Interviewer: The target is an archaeal DUF2110 family protein, or possibly one domain of it, and the site spans a helix and a strand. The binder is a nanobody, numbered sequentially rather than by an antibody scheme.

The target sequence is: MTSNQYVAIAWEGSREESLPLQAILRTEGYVFTVEENEDFISIEVQIENESIRQLRDDVDALLVHFSSLED

The starting nanobody is: DVQLVESGGGLVQPGGSLRLSCAYSGSISGILFMDWYRQAPGKERELVAGIFVAGPESADSTNYADSVKGRFTISRDSAKNTVYLQMNSLKPEDTAVYYCNADKLSGLKMYHYWGQGTQVTVSS

Folding the sequences together gives this model.
């Protein structure tokens, strides 16, 4: 029997910077929340999987998306 | 920024047991996964066992290479900042240098840290 494992990955930035990230998160089907603050946007992405190997792969995939936006 | 120190290796007869330890220190916040790898002479480094360490210990999830399932057990003691590999029913083909590895999320990047390795020799 396996329990799901979870990782929450936080991102903060400007509204302008957040728009392409939010689009990717929606398109790829990630579970995430968005908090708008006066000076910045906070996004929390939750990744869940029963398999530690798959969880690791999912985290790596998300971080590739983050890296592509920071270039 | 993360230091890993393996210990517990040695010479053991076939069928014997060893327990490896990997003590981690430094900037350890953000470590998500810790693994044991091994490398025999002339071979590529291979994954032996992995453990998810970012949650509570009661929720630890583990995985193993097929060649060690049922014989090796990975575990951790977060109070001691240590991951263990219990190796039972050792065989000559388990002879290798065993490396501890930690995957740390810092900022938006995953960083990989390696220990220096500890030798395990299984020989009659």

What lies behind the outcomes?

Designer: Each reflects how a model rates the interface, so structures and outcomes alike are computed, not measured. Every mutation is in the binder, and each design is compared with its parent, the best so far. The starting nanobody has no reliably predicted position on the target.

Interviewer: Up, down, or flat: how does G50D, in CDR2, affect predicted binding?

Designer: Flat. Neither the glycine nor the aspartate version is placed with confidence, so there are no contacts to interpret. The parent stays.

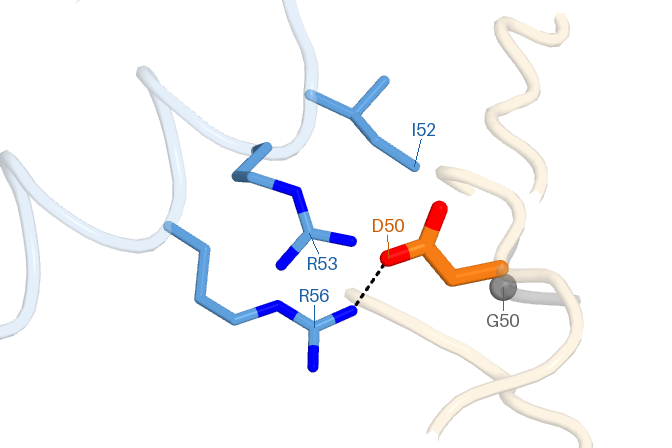
G50D is shown with the old residue in gray, the new one in orange, and target I52, R53 and R56 in blue. Throughout, dashed lines are the polar contacts of just the one model drawn; a bond that most other predictions lack is treated as absent in the text.

Interviewer: True or false: F52I, also in CDR2, would favor binding.

Designer: False; it is predicted to disfavor binding and is dropped. A branched aliphatic chain replaces an aromatic ring, but both placements are too uncertain to show why that hurts.

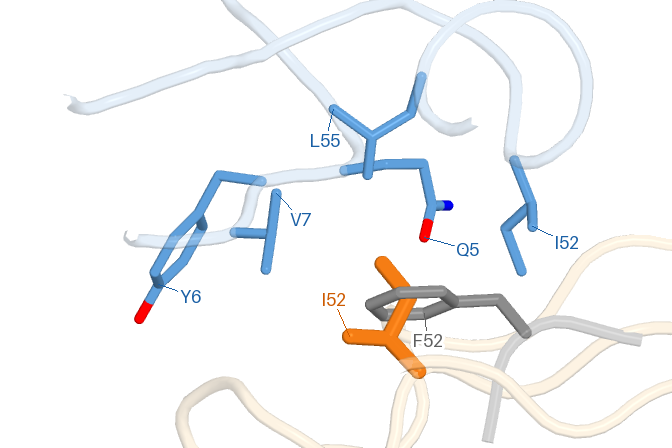
F52I is shown with target Q5, Y6, V7, I52 and L55.

Interviewer: What is the expected outcome of F52L+G55Q+L105Y, spanning CDR2 and CDR3?

Designer: Probably improved binding, and this becomes the parent. A defined pose emerges, with binder L52 against I52 and L55 of the target helix. Binder Q55 rests on target Y6 and hydrogen-bonds to its backbone. In CDR3, Y105 lies against target I9 and L63 and bonds to the backbone of A10. Pairing hydrophobic contact with backbone bonds plausibly suits this site, but no single mutation can take the credit.

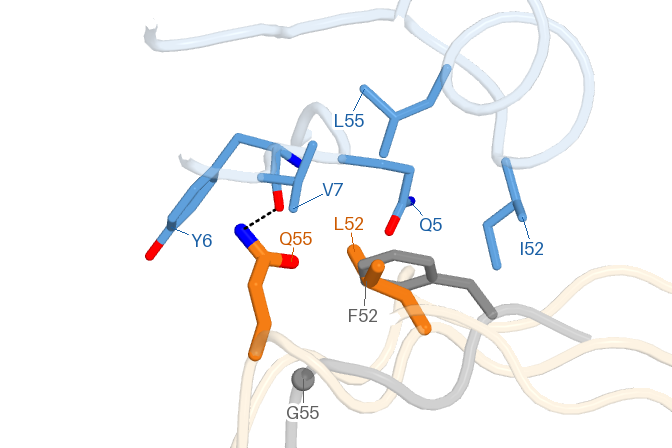
F52L+G55Q is shown with target Q5, Y6, V7, I52 and L55.

Interviewer: Does D103T, in CDR3, send predicted binding up or down, or leave it flat?

Designer: Down. Binder D103 forms a salt bridge with target R56, and with threonine the pose becomes uncertain. A neutral side chain cannot balance the arginine's charge, which likely explains the loss. D103 stays.

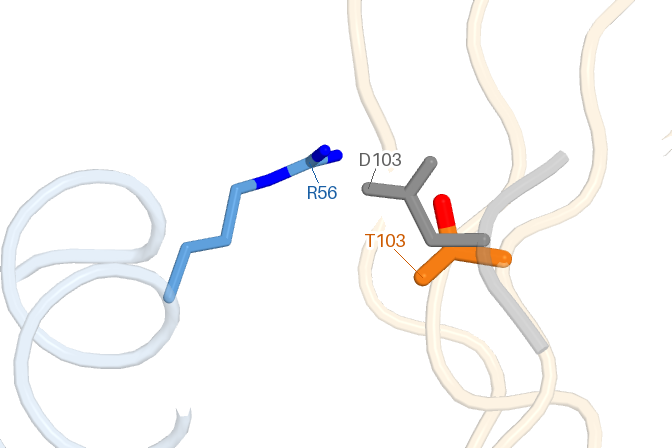
D103T is shown with target R56.

Interviewer: True or false: relative to the parent, Y105E would favor binding.

Designer: False; predicted binding is about the same, so Y105 remains. Glutamate still lies against target I9 and L63, presumably through its methylene groups. The bond to the target's A10 backbone goes, while binder M110 gains contact with target V59, which may compensate.

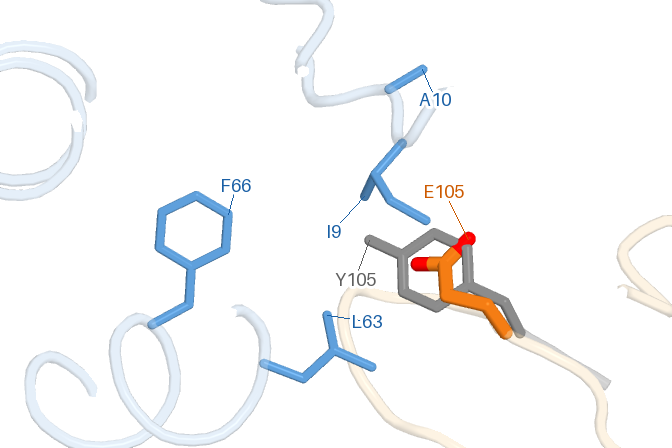
Y105E is shown with target I9, A10, L63 and F66.

Interviewer: What is expected of L32A+F33M+L108I, across CDR1 and CDR3?

Designer: Probably much weaker binding, so the parent stands. In the parent, L32 grazes target I9, F33 covers target I52, L55 and R56, and L108 meets target W11 and F66. The variant has no dependable pose. All the replacements are hydrophobic, so size and shape seem to matter somewhere among these positions.

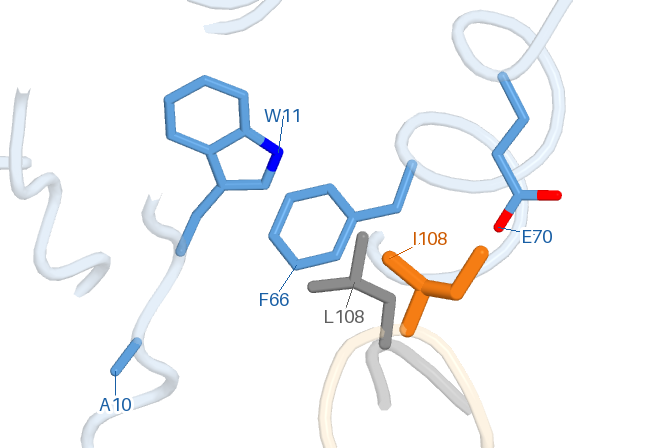
L108I is overlaid on the parent's pose, with target A10, W11, F66 and E70.

Interviewer: Up, down, or flat for G50A+I51V+A54V, all in CDR2?

Designer: Flat, by prediction. Binder A50 sits more firmly against target I52 than glycine does, while position 51 only brushes that residue either way. Binder V54 keeps a faint contact with target V7 and adds one with Y6. These small changes bring no net benefit, and none is kept.

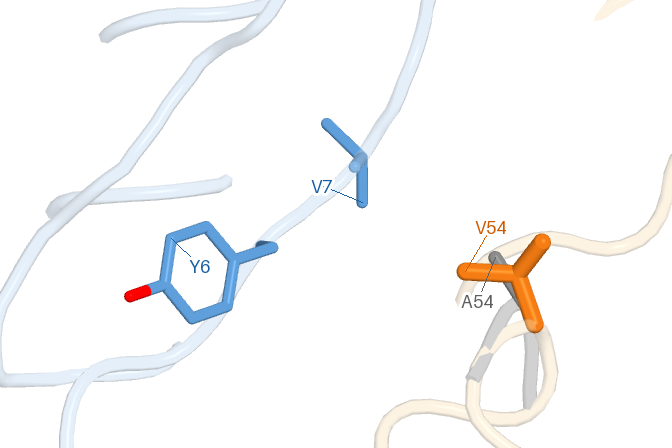
A54V is shown with target Y6 and V7.

Interviewer: True or false: F33Y+G107D would favor binding.

Designer: True in the prediction, and both are carried forward. With its added hydroxyl, the ring at binder position 33 stays against target R56 but leaves I52 and L55. Position 107, in CDR3, makes no consistent contact before or after. Tyrosine may suit the polar surroundings of an arginine, though this design cannot separate the two mutations.

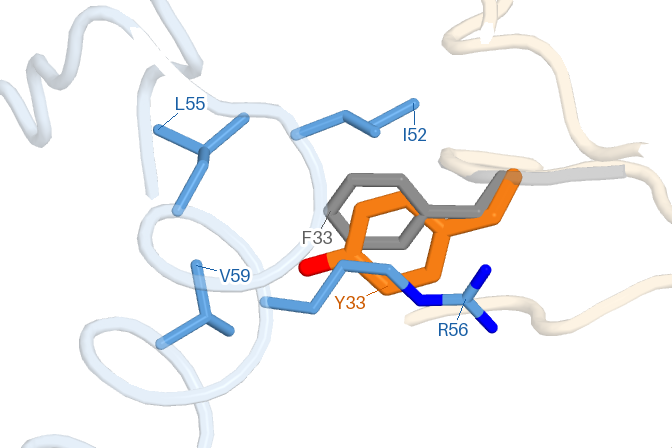
F33Y is shown with target I52, L55, R56 and V59.

Interviewer: What is the expected outcome of Y33D+D35Y, in CDR1?

Designer: Probably greatly diminished binding, and neither is kept. The parent holds target R56 with the Y33 ring and a salt bridge from D35. Swapping them leaves no trustworthy pose, suggesting that the ring and the acid must be in particular places.

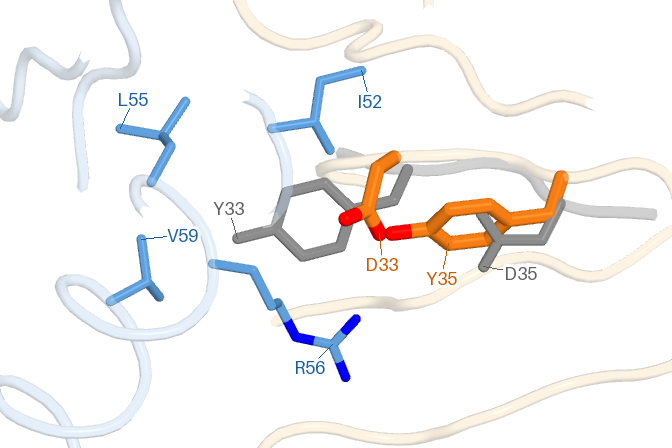
Y33D+D35Y is shown with target I52, L55, R56 and V59.

Interviewer: Which way, if any, does L32R move predicted binding?

Designer: Far down, so L32 stays. That leucine rests against V7 on the target strand, whereas the arginine variant cannot be placed reliably. A long, charged side chain probably fits this nonpolar patch poorly.

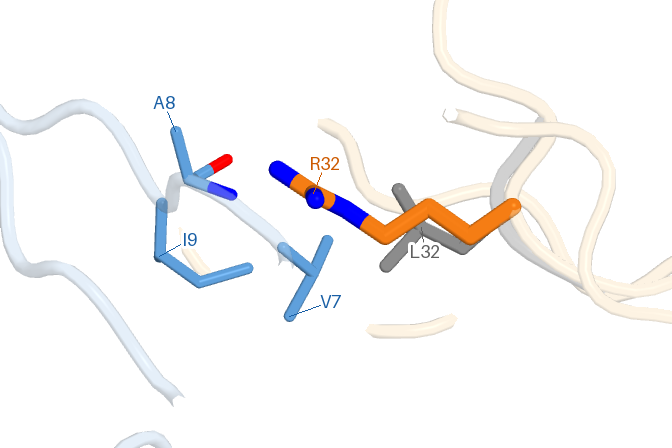
L32R is overlaid on the parent's pose, with target V7, A8 and I9.

Interviewer: True or false: L108N would favor binding.

Designer: True, with a large predicted gain, making this the parent. Leucine contacts target W11 and F66. Asparagine gives up F66, keeps W11 and adds a hydrogen bond to the target's E12 backbone. At the end of the strand, a directional polar bond appears to be worth more than the extra hydrophobic contact.

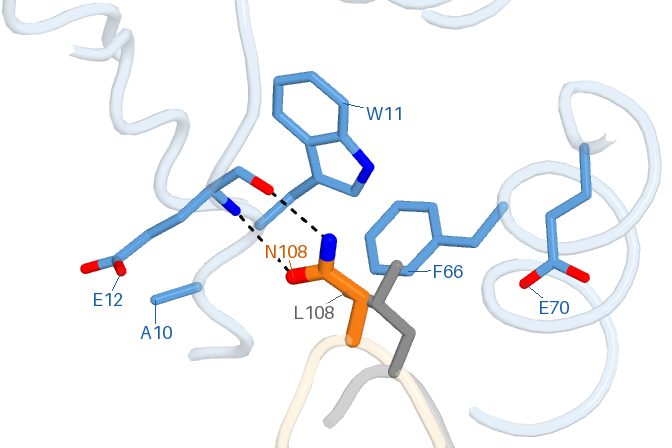
L108N is shown with target A10, W11, E12, F66 and E70.

Interviewer: What should we expect from Y33E+Y105L+M110Y?

Designer: Probably far weaker binding, and the parent is retained. There, Y33 meets target R56, Y105 spans target I9, A10 and L63, and M110 also leans on L63. With both tyrosine rings removed and a bulkier residue at 110, no clear pose survives. The blame cannot be divided among them.

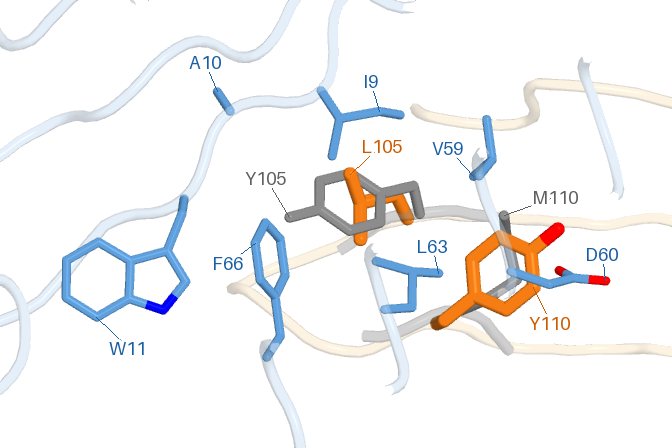
Y105L+M110Y is overlaid on the parent's pose, with target I9, A10, W11, V59, D60, L63 and F66.

Interviewer: Is the prediction up, down, or flat for L52V+Y105N+N108G?

Designer: Sharply down, and the design is set aside. The parent's L52 only skims target Q5, Y6 and L55, but its Y105 and N108 bond to the target backbone at A10 and E12. All three side chains shrink, and the placement becomes unreliable. Losing CDR3's hold on the strand is a plausible cause, though it is not isolated.

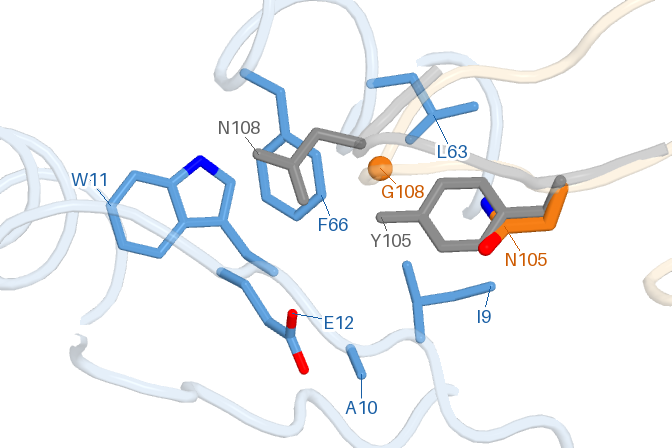
Y105N+N108G is overlaid on the parent's pose, with target I9, A10, W11, E12, L63 and F66.

Interviewer: True or false: Y33F+D35N+L52G would favor binding.

Designer: False; it is predicted to disfavor binding strongly, so nothing carries over. Binder F33 keeps target R56 and adds I52, which binder G52 just grazes. Binder N35 offers R56 a hydrogen bond in place of a salt bridge. Elsewhere, binder Q55 regains its contact and backbone bond with target Y6, while framework S61 loses its bond to target Q5. The missing charge may matter, but the other mutations could too.

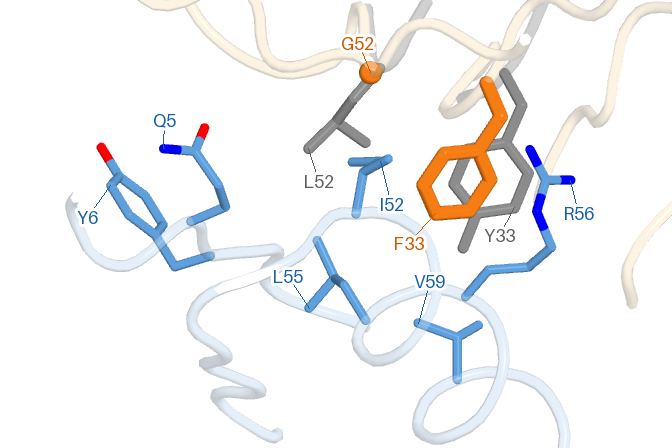
Y33F+L52G is shown with target Q5, Y6, I52, L55, R56 and V59.

Interviewer: What is the expected outcome of Y33F alone?

Designer: Probably diminished binding, so Y33 stays. Phenylalanine touches target I52 and L55 as well as R56. Binder L52 gains target I52, and binder Q55 meets target Y6 and bonds to its backbone. These added contacts do not explain the decline, but the comparison does show that the hydroxyl is favored in this parent.

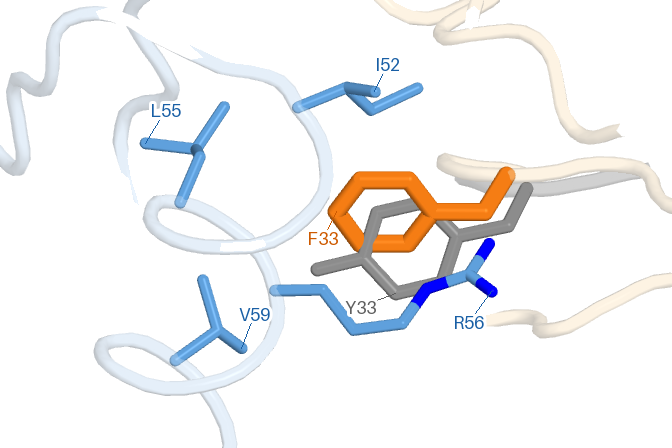
Y33F is shown with target I52, L55, R56 and V59.

Interviewer: Up, down, or flat: what is predicted for Y33I?

Designer: Down by a wide margin, and it is not kept. Isoleucine still contacts target R56, and binder L52 settles against target Q5 and I52. Merely touching the arginine seems insufficient; a flat aromatic face may complement it as a branched chain cannot.

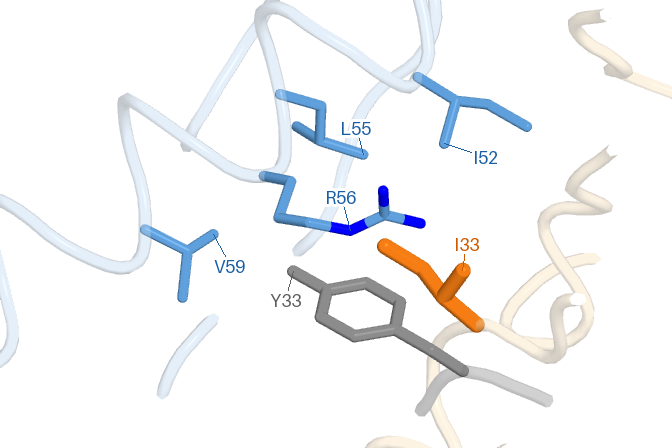
Y33I is shown with target I52, L55, R56 and V59.

Interviewer: True or false: L32E+D103S would favor binding.

Designer: False; predicted binding falls steeply, and the parent stands. Its L32 lightly touches target V7 and I9, and its D103 pairs with target R56. The variant, which has no settled pose, adds charge by the nonpolar patch and removes it by the arginine. Either could hurt, as the single mutations at these positions suggest.

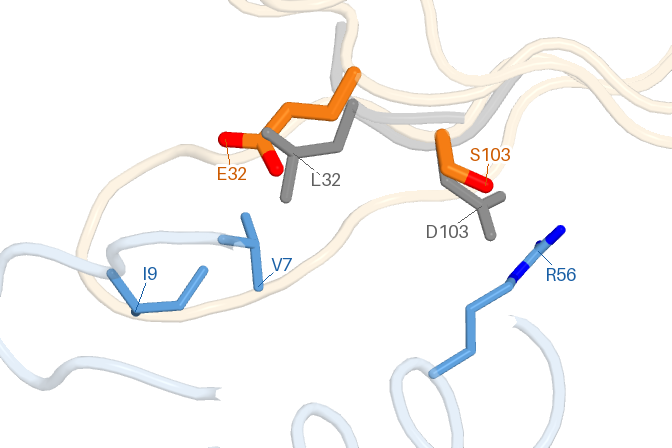
L32E+D103S is overlaid on the parent's pose, with target V7, I9 and R56.

Interviewer: What is expected of Y33Q?

Designer: Probably much weaker binding, so it is dropped. Tyrosine lies against target R56, while the glutamine variant cannot be positioned with confidence. Polarity alone apparently does not replace the ring. Taken with phenylalanine and isoleucine, this suggests that both ring and hydroxyl contribute.

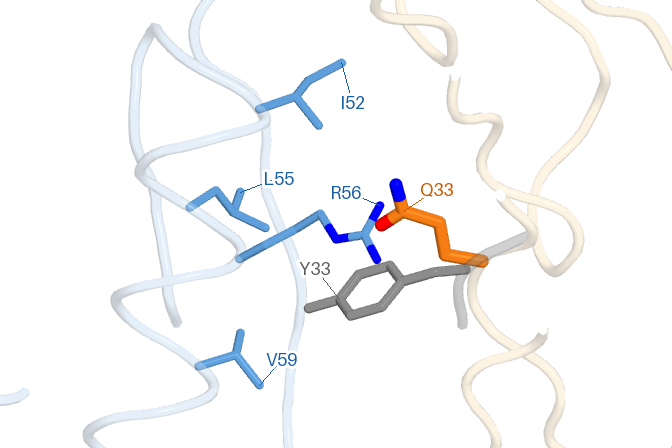
Y33Q is overlaid on the parent's pose, with target I52, L55, R56 and V59.

Interviewer: Up, down, or flat: how does P56G, in CDR2, affect predicted binding?

Designer: Up, and it becomes the parent. Neither proline nor glycine makes lasting contact with the target, but neighboring binder Q55 now lies against target V7 and A8 and hydrogen-bonds to the A8 backbone. Proline restricts the backbone, so glycine may free the loop to fit the strand.

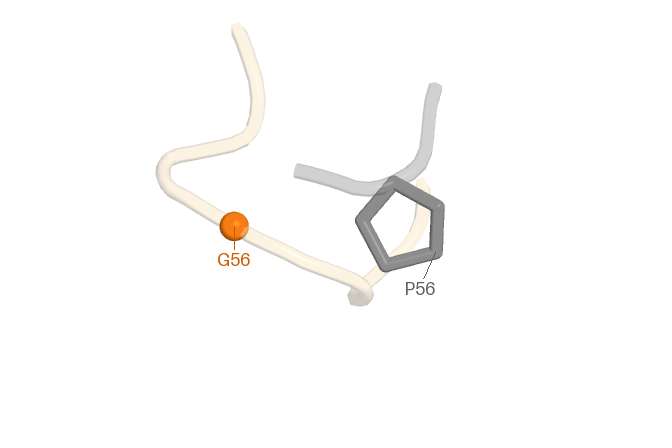
P56G is shown with the old binder overlaid on the new pose and no target residue near enough to draw.

Interviewer: Which design is best overall?

Designer: The one carrying F33Y+F52L+G55Q+P56G+L105Y+G107D+L108N. It is predicted to bind far better than the start, with a confidently modelled interface.

Its sequence is: DVQLVESGGGLVQPGGSLRLSCAYSGSISGILYMDWYRQAPGKERELVAGILVAQGESADSTNYADSVKGRFTISRDSAKNTVYLQMNSLKPEDTAVYYCNADKYSDNKMYHYWGQGTQVTVSS

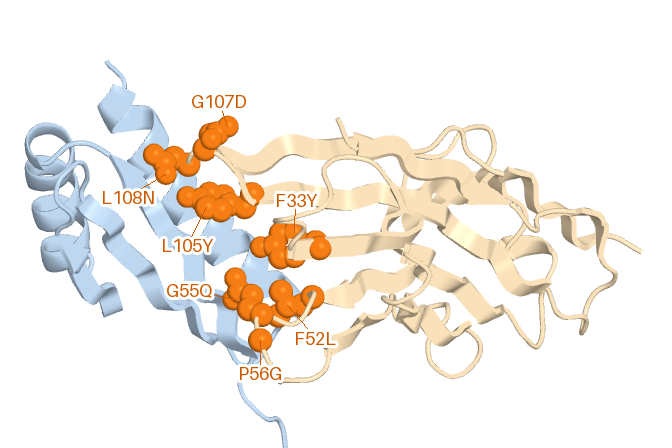
The final complex is shown with the target in pale blue, the binder in pale orange, and side chains that differ from the start as orange spheres.

Interviewer: What does this target want from a binder?

Designer: On the helix, the predictions favor surrounding target R56 with aspartates at binder positions 35 and 103 and a tyrosine at 33. Hydrophobic binder residues L52 and M110 meet target L55 and L63, respectively. The framework also takes part, although these positions are never varied: S61 bonds to target Q5, N63 rests on target I52, and the backbone of Y64 bonds to target R53.

Along the strand, they favor a nonpolar binder L32 against target V7, together with residues that both nestle in and hydrogen-bond to the backbone: binder Q55, Y105 and N108 at target A8, A10 and E12. N108 also contacts target W11. A flexible glycine at binder position 56 helps, apparently indirectly, and glutamate is tolerated at 105 in an earlier parent.

The predictions argue against charging binder position 32, removing the acids beside target R56, or replacing binder Y33, even with a residue that touches more of the target.